Researcher: The target is a lipoprotein from Neisseria, or possibly one domain of it: MAHKLLLPLICSFAIATACAAESRLYSINAKATGAPFDMTATEIKREPAKSYLSAPGFSERTAAQSRWLMCVYTDLTLKRGFSHFTVVYPPENSDVITLGFANSERAKPKQLLGKDYAPEHMLGEAEEMMPVDTFSLLCGF

The starting design is a 69-residue minibinder: NEEAVLKVARFLLSMKSGREAYEKKLREEYGIDDPDYEVTEEEIEENIEEVLDIVFEAIVELDKKRRKK

Where do they meet?

Modeller: The binder's helix 1 lies against target T134, F135, L137 and L138, and the loop after it meets target G124 and E128. Helix 3 covers the target helix bearing A63, S66, R67 and M70, along with loop residues including R61, Y89 and L123. All structures here are computed, and effects on binding are inferred from them rather than measured.

Researcher: What happens with F11->E in helix 1, M15->P in the following loop and K69->Q at the C terminus?

Modeller: The variant is predicted to be tolerated, with no real change, so the start remains the running best. Binder F11 contacts target E128, M130, P131, T134 and F135, whereas glutamate keeps only T134. Proline retains target G124 and trades E128 for E125, and position 69 makes no lasting contact. New contacts from binder L52 to target R67 and binder E57 to target A63 may offset the lost ring.

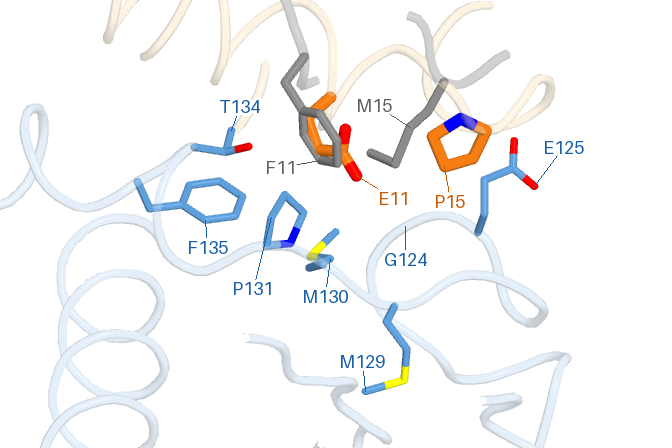
F11->E and M15->P near target G124, E125, P131, T134 and F135, with old side chains gray, new ones orange and target residues blue. Throughout, dashed lines are the polar contacts of just the one model drawn; the discussion ignores those that don't recur across predictions.

Researcher: And E49->L, E57->V and K64->D, all in helix 3?

Modeller: That variant is predicted to bind far worse and cannot be placed reliably. Leucine cannot keep binder E49's salt bridge to target R67. Binder E57 only grazes target A63, and K64 grazes target S59 and R61, so the bridge is a plausible cause, though unproven.

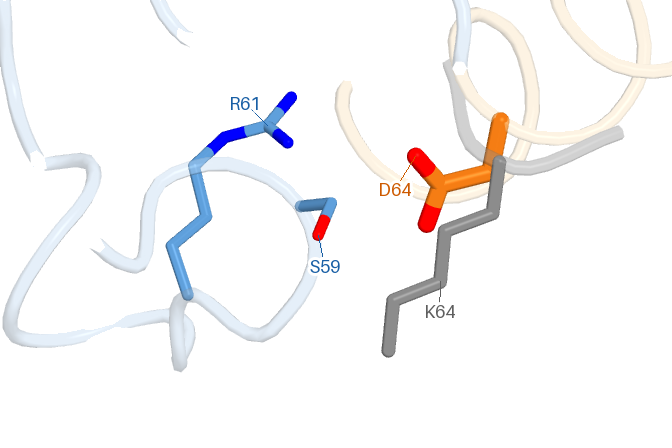
K64->D beside target S59 and R61.

Researcher: What about K16->N in helix 2, F56->D in helix 3 and K69->R?

Modeller: These swaps are predicted to be severely damaging, leaving no dependable pose. Binder F56 rests against target A63, S66, R67 and M70, and a small charged group would probably replace that ring poorly. Binder K16 bonds to target E125 through its backbone, which asparagine could also do, and K69 has no stable partner.

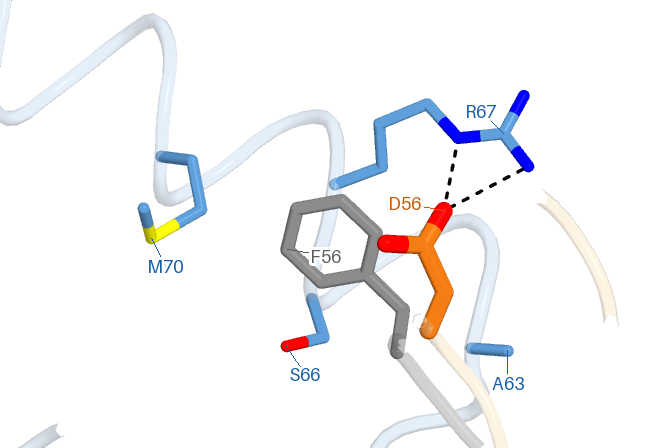
F56->D with target A63, S66, R67 and M70.

Researcher: How do L52->Y and R66->Q fare in helix 3?

Modeller: The pair is predicted to bind much worse, and its placement is uncertain. Binder L52 skims target R67 and L138, where tyrosine may lack room. Binder R66 lies against target E120 and hydrogen-bonds to the M122 backbone, which the shorter, neutral glutamine may not reach.

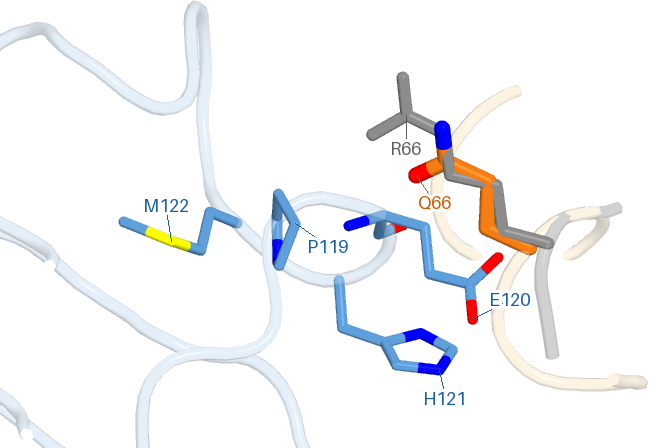
R66->Q near target E120, H121 and M122.

Researcher: Take A4->T in helix 1, with E49->M and R67->A in helix 3.

Modeller: It is predicted to bind worse, without a trustworthy pose. Binder A4 touches target L137, and threonine adds a branch there. Methionine removes the charge that pairs with target R67, while alanine cuts away the binder arginine beside target S59. Any of these could contribute.

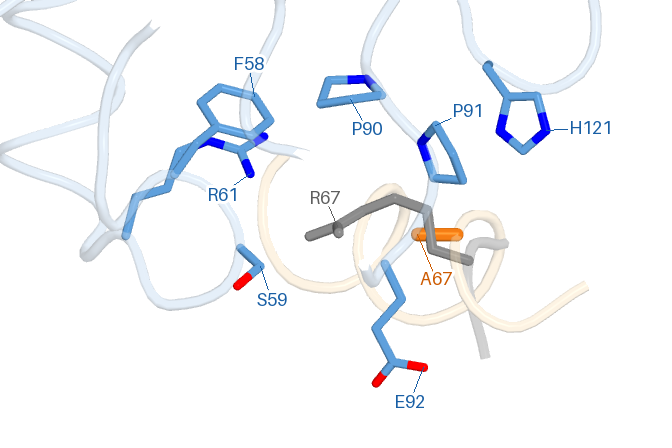
R67->A near target S59, R61 and P91.

Researcher: What do V8->Y in helix 1 and V60->W in helix 3 do?

Modeller: They are predicted to be highly damaging, and no clear binding mode emerges. Binder V8 nestles among target T134, F135 and L138, while V60 meets target R61. Large rings replacing compact side chains at both places may hold the helices off the surface.

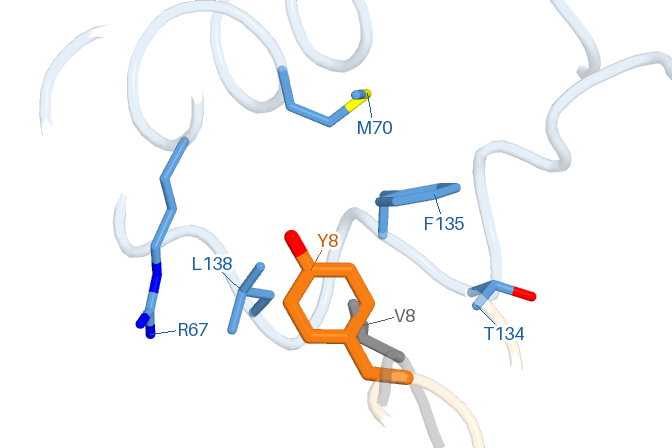
V8->Y, overlaid on the earlier design's pose, with target T134, F135 and L138.

Researcher: Suppose L52->Y comes with R67->L instead.

Modeller: The variant is predicted to bind worse, with its position unresolved. Leucine replaces the long, charged binder side chain next to target S59. Both variants carrying Y52 lose ground, which suggests crowding near target R67 and L138, but neither isolates it.

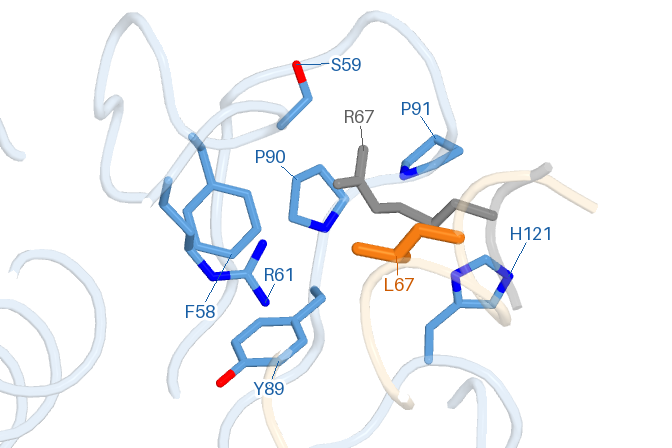
R67->L near target S59, R61, P90 and P91.

Researcher: What about V8->A in helix 1 and E20->K in helix 2?

Modeller: This pair is predicted to be advantageous and becomes the running best. Alanine keeps target F135 but gives up valine's contacts with T134 and L138, and binder F11 loses target E128. Position 20 has no persistent partner before or after. The contacts don't explain the gain, although alanine favors helices and may let helix 1 settle more comfortably.

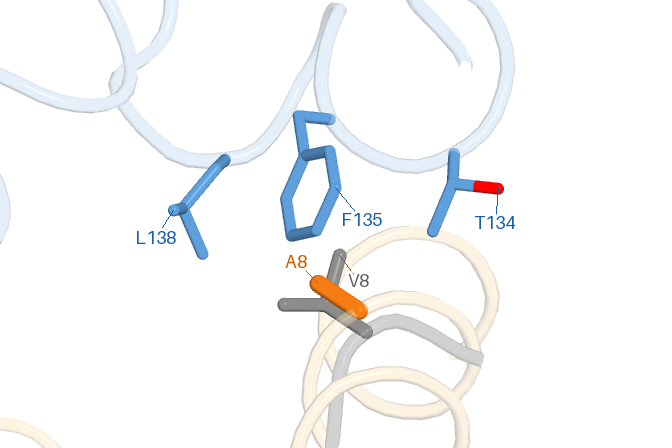
V8->A with target T134, F135 and L138.

Researcher: On that background, how do M15->L and R66->F compare?

Modeller: They are predicted to bind worse. Leucine meets target G124 and E128 just as methionine does. Binder R66 here hydrogen-bonds to the backbone of target E120 and M122, while phenylalanine, with no side-chain donor, merely brushes E120 and H121. Those lost bonds seem the likelier cause.

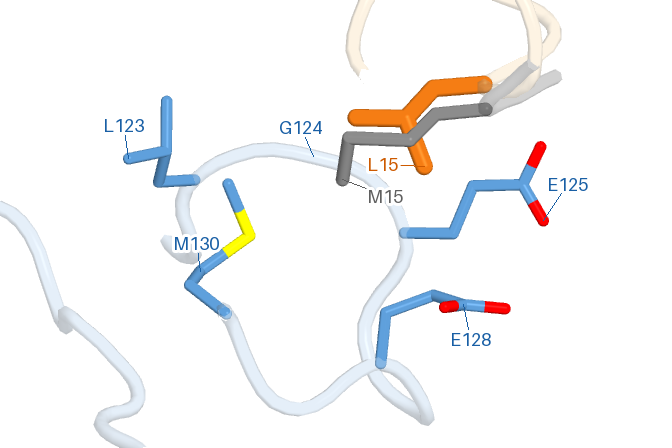
M15->L near target G124, E128 and M130.

Researcher: And K7->L and A8->W in helix 1, plus M15->H?

Modeller: The combination is predicted to be damaging. Leucine shifts binder position 7 from target T134 to L137. Tryptophan reaches target M70, C71, F135, L138 and C139 and bonds to the T134 and F135 backbone, while histidine adds a hydrogen bond to target E128. Binder A4 gains target L138 and binder D53 pairs with target R67, but binder F56 loses L138. The richer contacts don't account for the outcome, though the bulky ring may disturb how the helices sit.

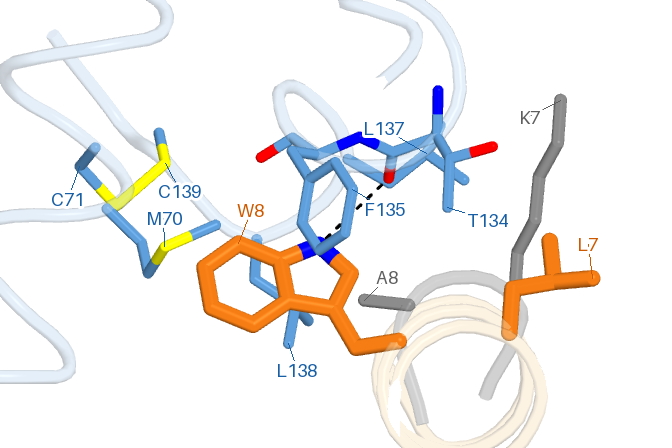
A8->W and K7->L with target M70, C71, T134, F135, L137, L138 and C139.

Researcher: What follows from K16->Y, with I59->M and D63->Y in helix 3?

Modeller: The variant is predicted to bind far worse. Binder Y16 loses the backbone bond to target E125, and M59 keeps target L123 but not Y89. Binder Y63 contacts target F58 and Y89 and bonds to the P90 backbone, but forfeits aspartate's salt bridge to target R61. Binder F56, R66 and R67 also shed contacts, suggesting that helix 3 is less well seated.

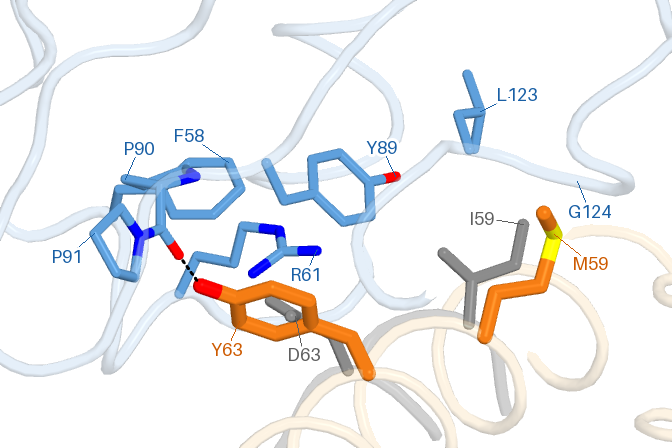
D63->Y and I59->M near target F58, R61, Y89, P90 and L123.

Researcher: How about K7->E, A8->K and E57->L?

Modeller: These are predicted to be very damaging, with no convincing arrangement of the complex. Binder position 7 reverses charge beside target T134, and position 57 loses its charge at the fringe of target A63. Lysine at binder position 8 would face target F135, and burying a charge there is probably costly.

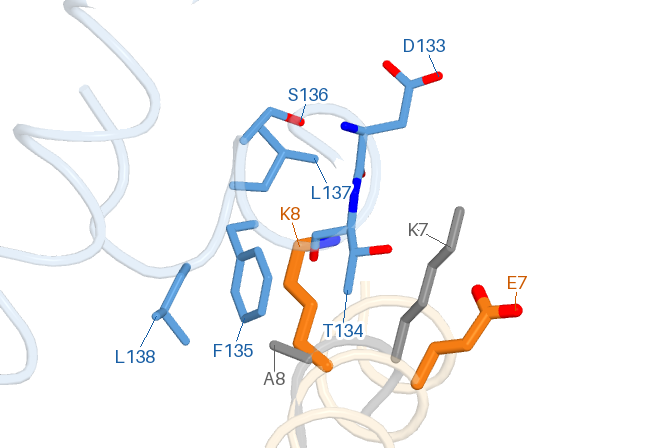
A8->K and K7->E, overlaid on the earlier design's pose, near target T134, F135 and L138.

Researcher: What about F11->L together with F56->W?

Modeller: The pair is predicted to bind much worse. Leucine keeps target P131, T134 and F135 but loses M130. Tryptophan covers target A63, S66, R67 and M70 as before, yet exchanges L138 for L123, and binder R66 loses its bond to target M122. Since the variant with F11->E is tolerated, the larger ring at 56 is the stronger suspect.

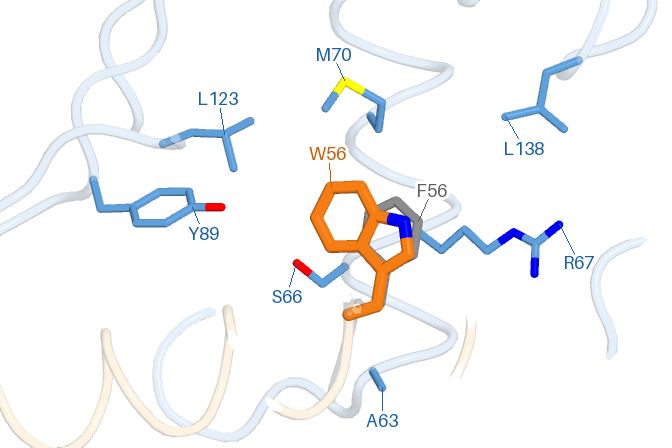
F56->W with target A63, S66, R67, M70, L123 and L138.

Researcher: Consider L12->I in helix 1, with L52->K and V60->Q.

Modeller: The swaps are predicted to be heavily damaging, and the binder finds no settled position. Isoleucine changes the shape facing target F135, lysine brings a like charge toward target R67, and glutamine puts a longer, polar group against target R61. Their separate effects are unknown.

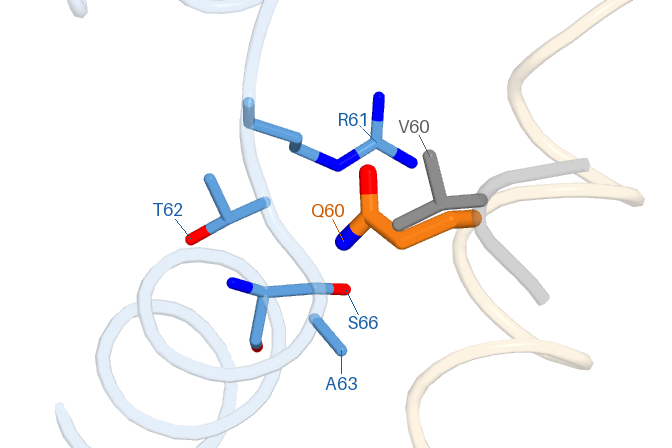
V60->Q, overlaid on the earlier design's pose, with target R61, T62, A63 and S66.

Researcher: And M15->F, with A21->M and L26->R in helix 2?

Modeller: This variant is predicted to bind far better and becomes the running best. Phenylalanine keeps target G124 and E128 and adds E125 and M130, while binder positions 21 and 26 have no regular contact before or after. Binder E57 gains target A63, although binder I59 loses target Y89, and binder R66 and R67 lose bonds to the target E120 and P90 backbone. A broad, nonpolar ring may cover this loop better than proline, leucine or histidine, but the helix 2 swaps could also contribute.

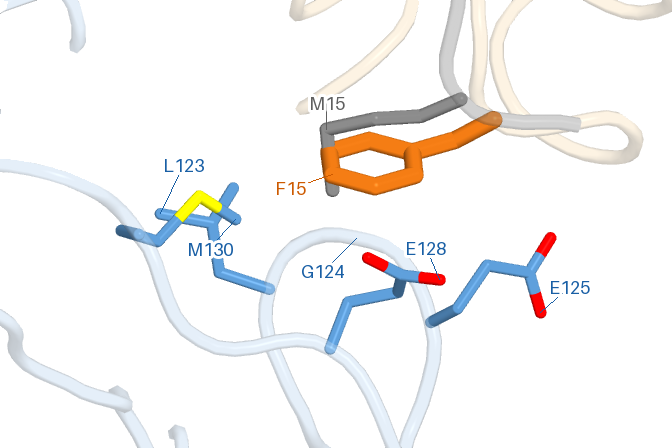
M15->F with target L123, G124, E125, E128 and M130.

Researcher: From there, what do G18->I in helix 2 and A58->V in helix 3 do?

Modeller: They are predicted to be advantageous, giving a new running best. Isoleucine just reaches target L123, where glycine has no steady partner, and position 58 stays out of contact. So little changes at the interface that firmer packing within the binder may be responsible.

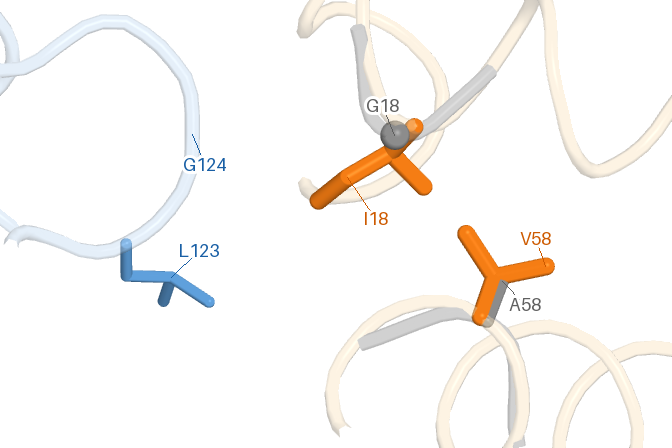
G18->I and A58->V with target L123 and G124.

Researcher: Which design is best overall?

Modeller: That last variant, which has a confidently modelled interface and is predicted to bind far better than the start. It carries V8->A, M15->F, G18->I, E20->K, A21->M, L26->R and A58->V.

Its sequence is: NEEAVLKAARFLLSFKSIRKMYEKKRREEYGIDDPDYEVTEEEIEENIEEVLDIVFEVIVELDKKRRKK

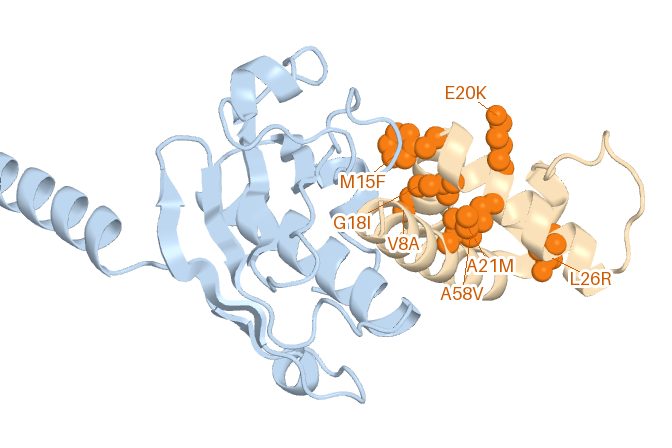
The final complex, with the target pale blue, the binder pale orange and side chains that differ from the start as orange spheres.

Researcher: What does this target want from a binder?

Modeller: The predictions favor a small side chain at binder position 8, with F11 and L12 alongside it on target F135, although F11 appears replaceable. They favor phenylalanine at binder position 15, across target L123, G124, E128 and M130, followed by K16 and S17 hydrogen-bonding to target E125. In helix 3 they favor F56 against the target helix around M70, flanked by modest aliphatic groups at 52, 59 and 60. Binder acids at 49 and 63 pair with target R67 and R61, and binder R66 donates hydrogen bonds to the target backbone at M122 and G124.

They disfavor bulk or charge at binder position 8, larger or polar groups at 52 and 60, tryptophan or aspartate at 56, and loss of those acids or of binder R66 and R67. Since every swap comes with others, these preferences are inferences, and extra contacts alone do not guarantee better predicted binding.